# Swaps in a nanobody designed against 50S ribosomal protein L23

The target, 50S ribosomal protein L23 from Succinivibrio: MMSQARLFDVLRAPVVSEKSTAANEKNVIVLKVAKDATKDEIKAAVKAVFNIDALAVRTLNFQGKVRRTARGFGKRSDWKKAYITVPENSLAEIEQAAQGNKESN

The starting nanobody, numbered sequentially along its chain: QVQLQESGGGLVQPGGSLRLSCAASGSPSDALGMGWYRQPPGKQREWVATIRKENNQFYADSVKGRFAISRDNAKNTVYLQMNDLKPEDTAVYYCNAFGILFNSWGQGTQVTVSS

Predicted structure:
């Protein structure tokens, strides 16, 4: 059984890039999520946090860099990227609010 | 963008109370919810409480019954009433506001619970 704390800790940050902006045009939200998040946890978190019923979730795992410091290993942080397909109307207001804030560089 | 400023932290004895405030500016109507996270000394940041724009309230198990989150829409401010404080509640408390495409954080306010 998934706790409320888990639901509010699974979604970490939006991913903003040229590729993620293209995905948004196809009703796909791209988010960083907890490394150990399952697709079911991500769906539940998206409903709890955004009140959106995700249609599909796809994930990719990324391994954080291992760094060596003068005192030994530095902390690495692995992360997971989630591609969340949402109903067509879910992004309309956000797209209007984000008008003119598109990243370009 | 939503800009956040916390206040209300401080030093308090165990069993005491504090009320944290988080004032939102910029475009706070774009937020789907606001909440509080905390980072205890030497530990990772952890979720404390969230209030969505529909006024649904959510609490971590460790603070249920002791903390209460509320919102004053006229002031665009979210509060965290912290009662029966314990030494393990010592942390930097961060205000958070989120939407689908943004995740904004305040600078943090220190809460220290010590005899």
């Amino acid at each position: 059984m998934m706790s409320q704390a888990r639901l509010f800790d699974v979604l970490r940050a939006p991913v903003v890039s040229e590729k993620s902006t293209a995905a948004n045009e196809k009703n796909v939200i791209v988010l960083k999520v907890a490394k150990d998040a399952t697709k079911d946890e991500i769906k539940a978190a998206v409903k709890a946090v955004f009140n959106i019923d995700a249609l599909a979730v796809r994930t990719l795992n990324f391994q954080g860099k291992v760094r060596r410091t003068a005192r030994g290993f530095g902390k690495r942080s692995d992360w997971k990227k989630a591609y969340i397909t949402v109903p067509e109307n879910s992004l309309a207001e956000i797209e209007q609010a984000a008008q003119g804030n598109k990243e370009s560089n | 963008q939503v800009q956040l400023q916390e206040s209300g932290g401080g030093l308090v004895q165990p069993g005491g109370s504090l009320r944290l405030s988080c004032a939102a500016s910029g475009s706070p109507s774009d937020a789907l919810g606001m909440g509080w996270y905390r980072q205890p000394p030497g530990k990772q940041r952890e979720w404390v409480a969230t209030i969505r724009k529909e006024n649904n309230q959510f609490y971590a198990d460790s603070v249920k019954g002791r903390f209460a989150i509320s919102r004053d829409n006229a002031k665009n401010t979210v509060y965290l009433q912290m009662n029966d404080l314990k030494p393990e509640d010592t942390a930097v408390y961060y205000c958070n506001a989120f939407g689908i495409l943004f995740n904004s954080w305040g600078q943090g306010t220190q809460v220290t619970v010590s005899s």

All structures and outcomes here are computed predictions, and none has been checked by experiment.

## Threonine in place of Gly33

What does threonine do in place of the binder's Gly33, a CDR1 residue with no lasting target contact?

The swap is predicted to be very helpful, and this variant becomes the reference, the design that later swaps build on and are compared with. Thr33 rests against the target's Val49, probably filling space that glycine leaves empty. The binder's Arg52 and Glu54 also gain hydrogen bonds to the target's Asn51.

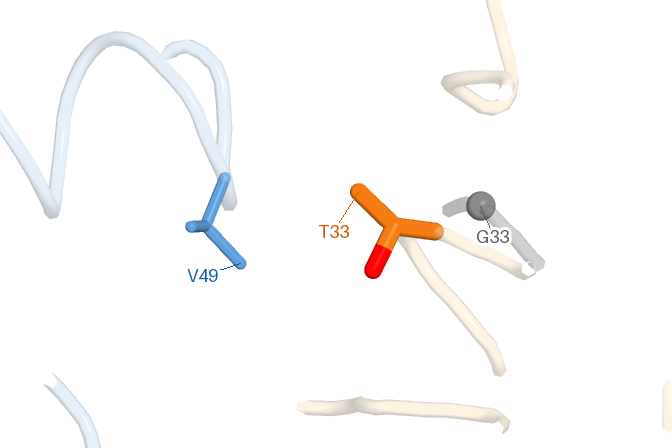
Threonine in place of Gly33 beside the target's Val49, with the old side chain gray, the new one orange and the target's residues blue. Only one of the repeated predictions is pictured each time, with dashes for its possible hydrogen bonds; some don't hold up in repeat predictions, and the text doesn't count them.

## Glutamine in place of Glu54

In CDR2, Glu54 lies against the target's Asn51 and hydrogen-bonds to it. What if it becomes glutamine?

This is predicted to be harmful. Gln54 only grazes the target's Ala97, and the binder's Arg52 also loses its hydrogen bond to Asn51. The negative charge may help organize this loop.

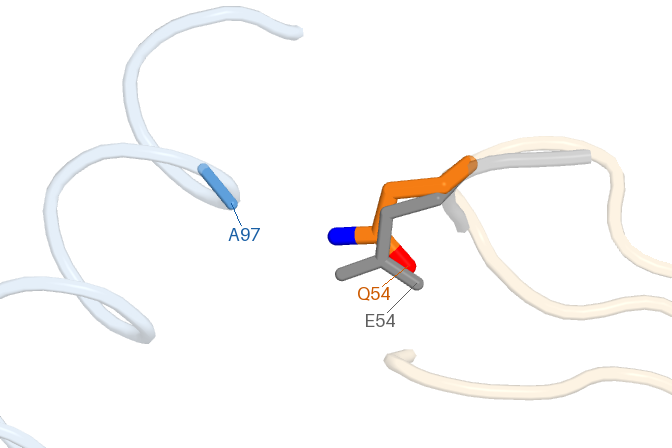
Glutamine in place of Glu54 near the target's Ala97, with the old binder laid onto the new pose.

## Isoleucine in place of Leu32, valine in place of Phe98

The binder's Leu32 touches the target's Phe50, while its Phe98 meets the target's Leu11, Pro14, Val49 and Phe50. How do isoleucine and valine, respectively, compare?

Together they are predicted to be very harmful. Ile32 reaches Phe50 and Ile94 on the target, but Val98 loses Leu11 and Pro14, and the hydrogen bonds to the target's Asn51 disappear. Losing the ring may leave a cavity, though neither swap is tested alone.

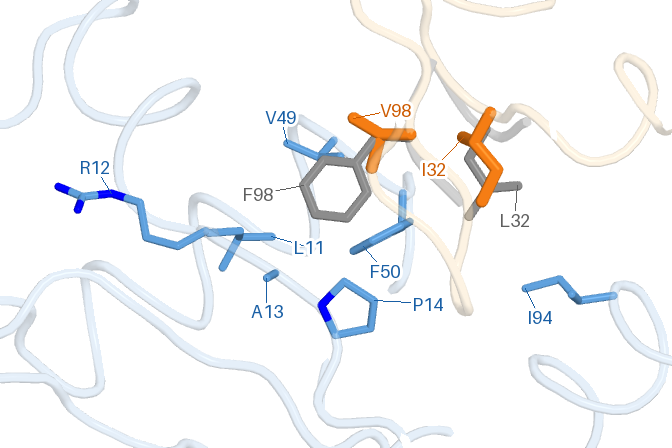
Isoleucine in place of Leu32 and valine in place of Phe98, with the target's Leu11, Pro14, Val49, Phe50 and Ile94.

## Threonine in place of Ile100

Ile100 in CDR3 nestles among the target's Ile29, Phe50, Leu91 and Ile94. How does threonine fare there?

It is predicted to be harmful. Thr100 keeps only Phe50, suggesting that a small, polar side chain covers this hydrophobic patch poorly.

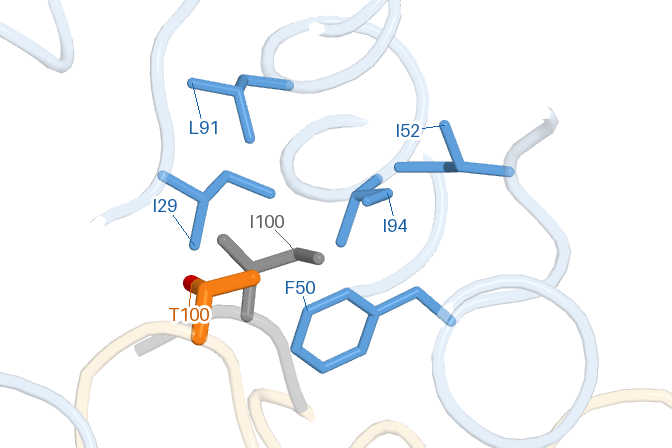
Threonine in place of Ile100, with the target's Ile29, Phe50, Leu91 and Ile94.

## Phenylalanine in place of Asp30, tyrosine in place of Thr50

The binder's Asp30 skims the target's Ala97 and Ala98, and its Thr50 sits against the target's Phe8. What comes of phenylalanine at 30 and tyrosine at 50?

The pair is predicted to be very harmful. Phe30 settles on Ala98 and Tyr50 stays on Phe8, but the binder's Phe98 loses the target's Pro14, and its Arg52 no longer hydrogen-bonds to the target's Asn51. Either ring could be disturbing the fit.

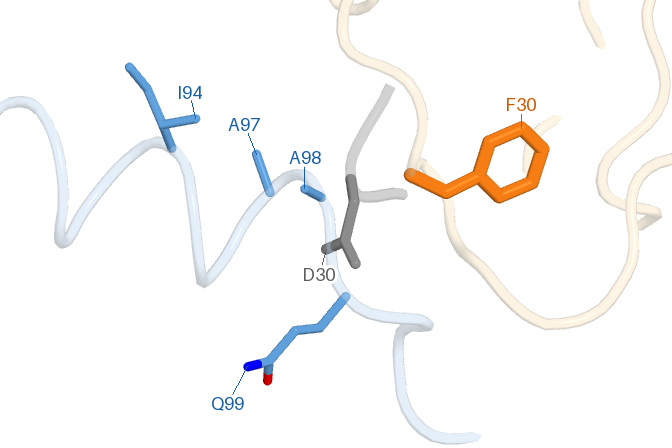
Phenylalanine in place of Asp30, with the target's Ile94, Ala97, Ala98 and Gln99.

## Valine in place of Phe58

What happens when valine replaces Phe58 in CDR2, which leans on the target's Phe8?

The swap is predicted to be harmful. Val58 still reaches Phe8 but probably covers less of it than a ring does. The hydrogen bond from the binder's Arg52 to the target's Asn51 also goes.

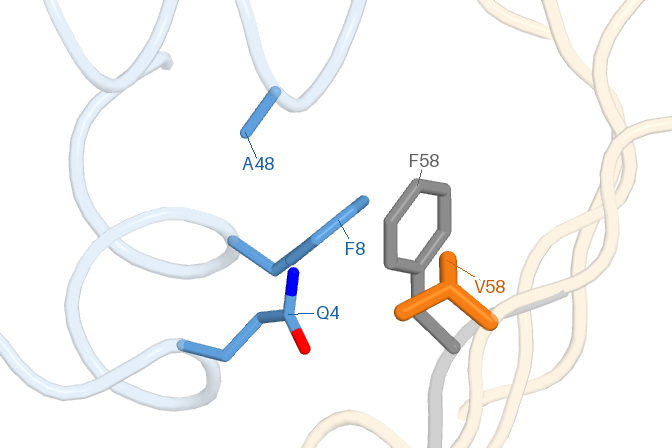
Valine in place of Phe58, with the target's Gln4, Phe8 and Ala48.

## Asparagine in place of Arg52, tyrosine in place of Phe58

The binder's Arg52 hydrogen-bonds to the target's Asn51 and Ala48 backbone, and its Phe58 touches the target's Phe8. What if they become asparagine and tyrosine?

This combination is predicted to be harmful. Asn52 scarcely reaches Ala48, while Tyr58 keeps Phe8 and adds the target's Gln4. Asparagine is probably too short to make arginine's bonds, but tyrosine's share in the result is unknown.

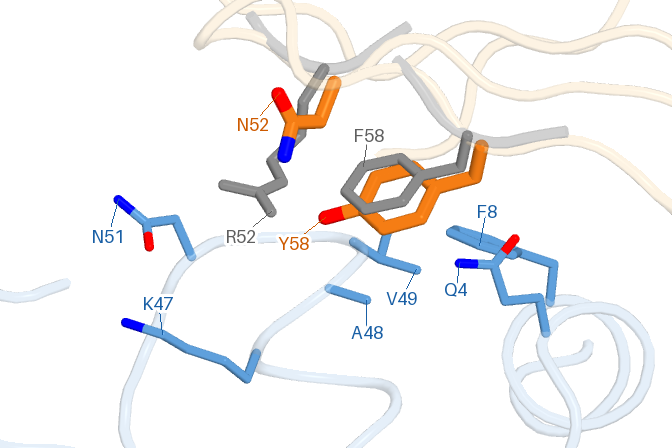
Asparagine in place of Arg52 and tyrosine in place of Phe58, with the target's Gln4, Phe8, Ala48 and Asn51.

## Alanine in place of Glu54, methionine in place of Ile100

The binder's Glu54 bonds to the target's Asn51, and its Ile100 contacts the target's Ile29, Phe50, Leu91 and Ile94. What do alanine at 54 and methionine at 100 bring?

They are predicted to be harmless, with no real gain, so the reference stands. The pose shifts, Ala54 just brushes the target's Glu103, and Met100 lies on Phe50 and Leu91. The swaps could each be neutral or could cancel out.

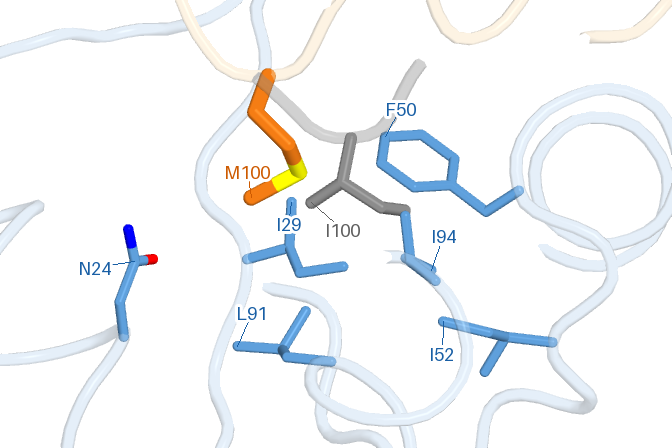
Methionine in place of Ile100, with the target's Ile29, Phe50, Leu91 and Ile94.

## Methionine in place of Ile100

What does methionine alone do in place of the binder's Ile100, on that same hydrophobic patch?

It is predicted to be helpful and joins the reference. Met100 touches the target's Phe50 and Leu91, and the binder's Phe98 gains the target's Ala13. A flexible side chain may let CDR3 settle better. Alanine at 54 therefore seems to offset this gain in the previous variant, although the contacts do not explain why, since Glu54 loses the target's Asn51 here too.

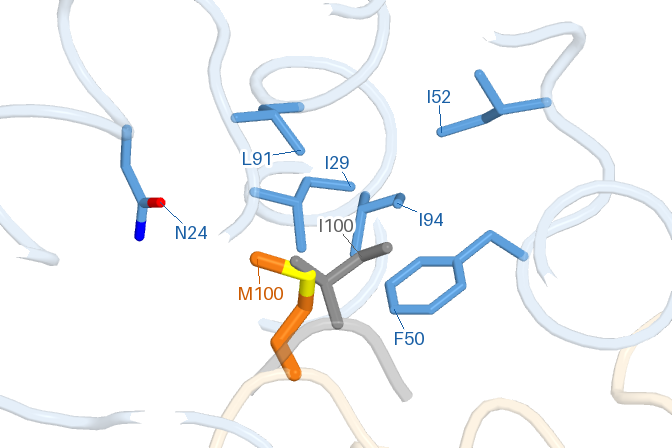
Methionine in place of Ile100, with the target's Asn24, Ile29, Phe50, Ile52, Leu91 and Ile94.

## Phenylalanine in place of Leu32

Leu32 in CDR1 now contacts the target's Phe50 and Ile94. How does phenylalanine compare?

The ring is predicted to be harmful. It keeps both partners, but the binder's Met100 loses Phe50, perhaps crowded out by its larger neighbor.

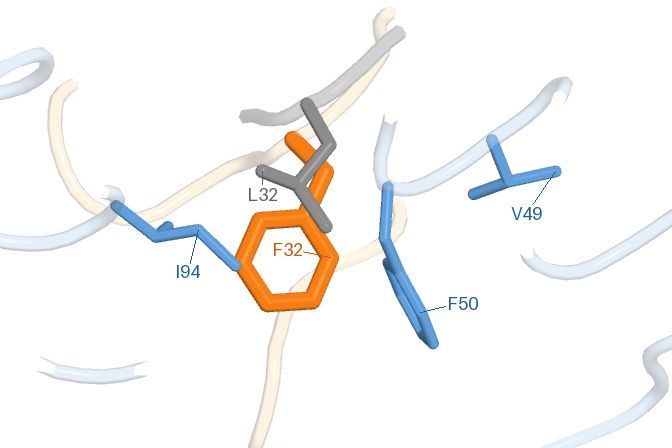
Phenylalanine in place of Leu32, with the target's Val49, Phe50 and Ile94.

## Lysine in place of Arg52, serine in place of Phe102

The binder's Arg52 now bonds to the target's backbone at Lys47 and Ala48 and lies along its Asn51, while Phe102 in CDR3 grazes the target's Pro14. What follows from lysine at 52 and serine at 102?

These swaps are predicted to be harmful. Lys52 bonds to Ala48 and Asn51 but drops Lys47, and Ser102 remains marginal. The binder's Arg45 gains a salt bridge to the target's Asp9 but nears the like-charged Arg12 there. Lysine may mimic arginine imperfectly, though either swap could be responsible.

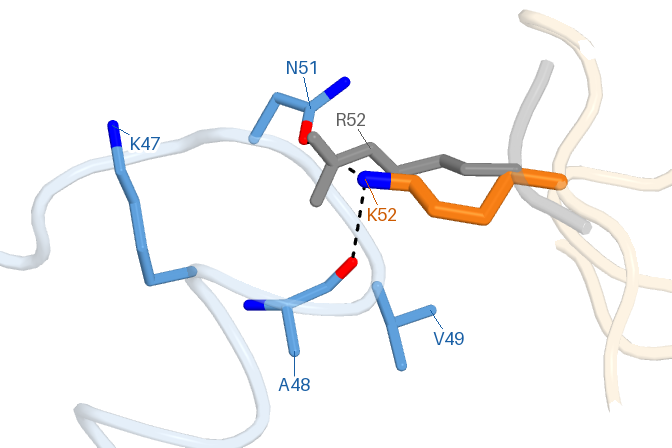
Lysine in place of Arg52, with the target's Lys47, Ala48, Val49 and Asn51.

## Arginine in place of Asp30

Asp30 in CDR1 hardly meets the target's Ala98. What does reversing its charge with arginine do?

The swap is predicted to be harmless but no improvement, and it is not kept. Arg30 rests on Ala98 and forms a salt bridge with the target's Glu95. Competition from water may limit what that bridge is worth.

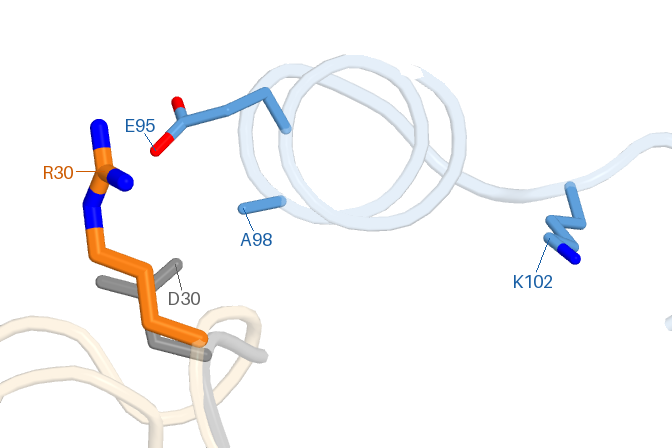
Arginine in place of Asp30, with the target's Glu95, Ala98 and Lys102.

## Leucine in place of Ser29

How does leucine fare in place of Ser29, a CDR1 residue in faint contact with the target's Ala98?

It is predicted to be very harmful. Leu29 finds no stable partner, the pose moves, and the binder's Leu32 comes off the target's Phe50. A small, polar residue may be needed to shape this loop.

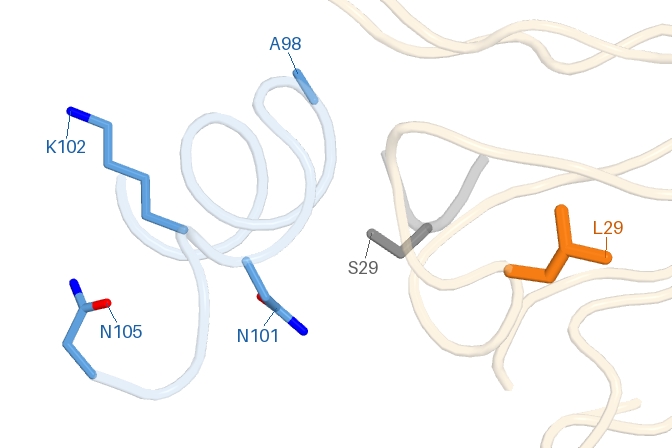
Leucine in place of Ser29, with the target's Ala98, Asn101, Lys102 and Asn105.

## Tyrosine in place of Met100

The binder's Met100 lies on the target's Phe50 and Leu91. What if tyrosine takes its place?

This is predicted to be harmful, even though Tyr100 keeps those partners, adds the target's Ile94 and hydrogen-bonds to its Glu95. The contacts do not explain the loss, but a rigid, polar-tipped ring may fit less comfortably than methionine.

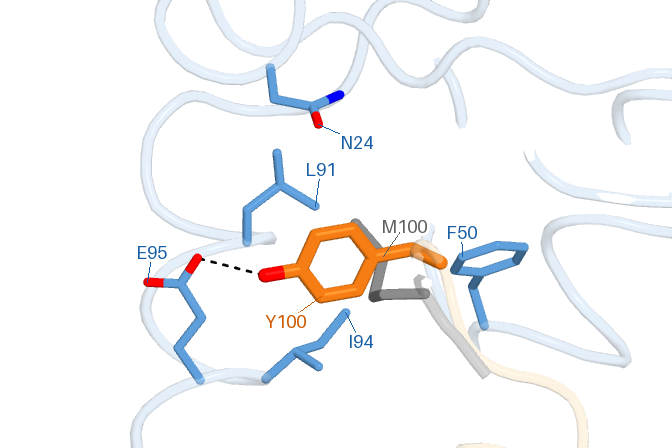
Tyrosine in place of Met100, with the target's Phe50, Leu91, Ile94 and Glu95.

## Arginines in place of Asp30 and Lys53

The binder's Asp30 and Lys53 each only skim the target's Ala98. What happens when both become arginine?

The pair is predicted to be helpful, and this variant becomes the reference. Arg30 forms a salt bridge with the target's Glu95, though near its like-charged Lys102, and Arg53 hydrogen-bonds to the target's Ile94 backbone. Since Arg30 alone changes little, the gain probably comes from Arg53, by itself or together with Arg30.

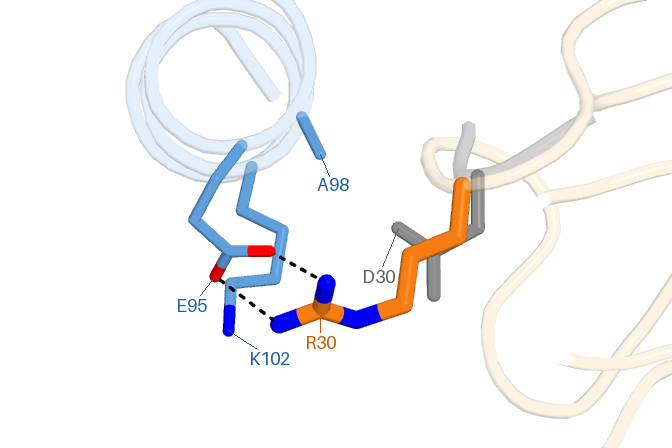
Arginine in place of Asp30, with the target's Glu95, Ala98 and Lys102.

## Tyrosine in place of Arg53

What does tyrosine do in place of the binder's Arg53, which bonds to the target's Ile94 backbone?

It is predicted to be harmful. Tyr53 spreads over the target's Asn51, Ile94, Ala97 and Ala98, but the backbone bond is gone, as is one from the binder's Ser29 to Ala98. The added packing apparently cannot make up for them.

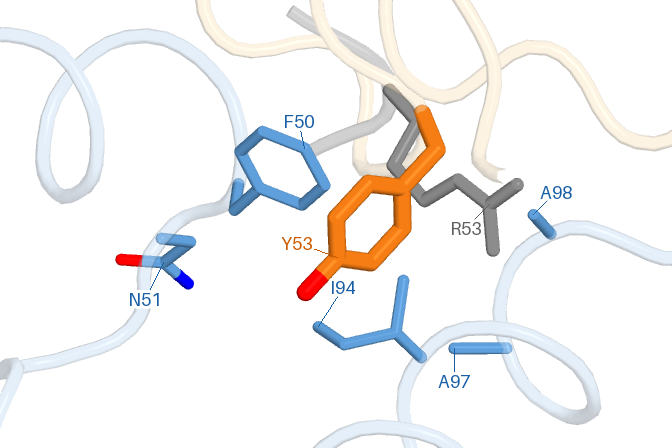
Tyrosine in place of Arg53, with the target's Asn51, Ile94, Ala97 and Ala98.

## Tyrosine in place of Arg52

Arg52 in CDR2 bonds to the target's Ala48 backbone and rests against its Asn51. How does tyrosine do here?

The swap is predicted to be very harmful. The complex cannot be modelled reliably, so no new contacts can be described. A stiff ring may be unable to occupy the space that arginine threads through.

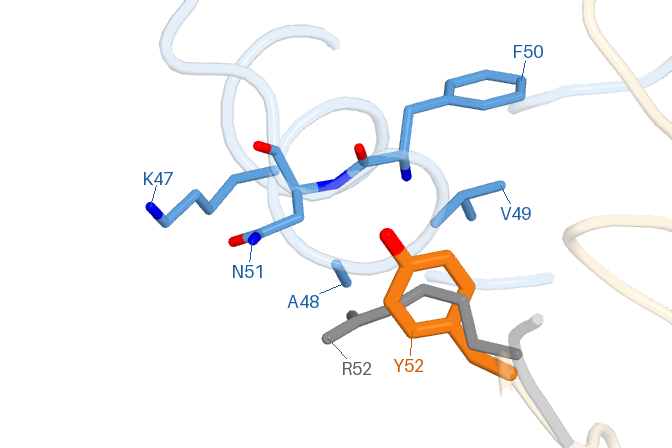
Tyrosine in place of Arg52, with the target's Lys47 through Asn51.

## Phenylalanine in place of Arg53

What if the binder's Arg53, bonded to the target's Ile94 backbone, becomes phenylalanine?

This is predicted to be harmful. Phe53 touches the target's Ile94 and Ala97, but its ring cannot donate a hydrogen bond. The binder's Ser29 and Arg30 also lose their polar links to the target's Ala98 and Glu95. As with tyrosine, packing seems a poor trade for polar contacts along this helix.

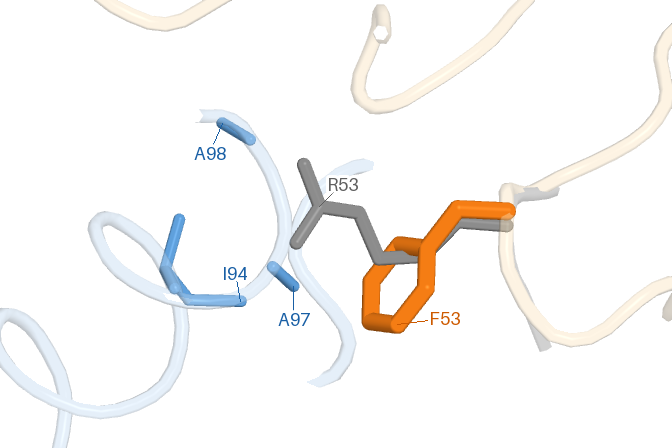
Phenylalanine in place of Arg53, with the target's Ile94, Ala97 and Ala98.

## What does this target want from a binder?

The best design carries Arg30, Thr33, Arg53 and Met100, and is predicted to be far better than the start: QVQLQESGGGLVQPGGSLRLSCAASGSPSRALTMGWYRQPPGKQREWVATIRRENNQFYADSVKGRFAISRDNAKNTVYLQMNDLKPEDTAVYYCNAFGMLFNSWGQGTQVTVSS

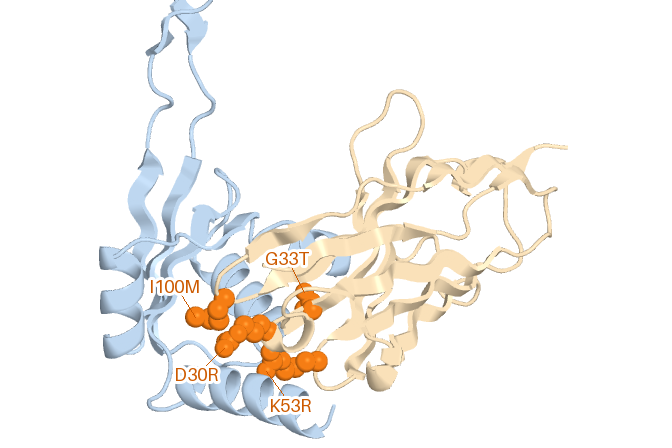
The final complex, with the target pale blue, the binder pale orange and the side chains that differ from the start as orange spheres.

The predictions favor well-fitted hydrophobic cover over the target's Val49, Phe50, Leu91 and Ile94. On the binder, that means leucine at 32, threonine rather than glycine at 33, methionine at 100 and probably phenylalanine at 98. Around the target's Phe8, they favor phenylalanine over valine at binder position 58, alongside Thr50 and the unvaried Tyr37 and Trp47.

They also favor arginines at binder positions 52 and 53, which reach the target's backbone at Ala48 and Ile94, with serine kept at 29 and glutamate at 54. The salt bridge from the binder's Arg30 adds little alone.

The predictions argue against aromatic rings at binder positions 32, 52, 53 and 100, leucine at 29 and threonine at 100. A side chain that touches more of this target is not necessarily favored, especially when it gives up a hydrogen bond to the target's backbone.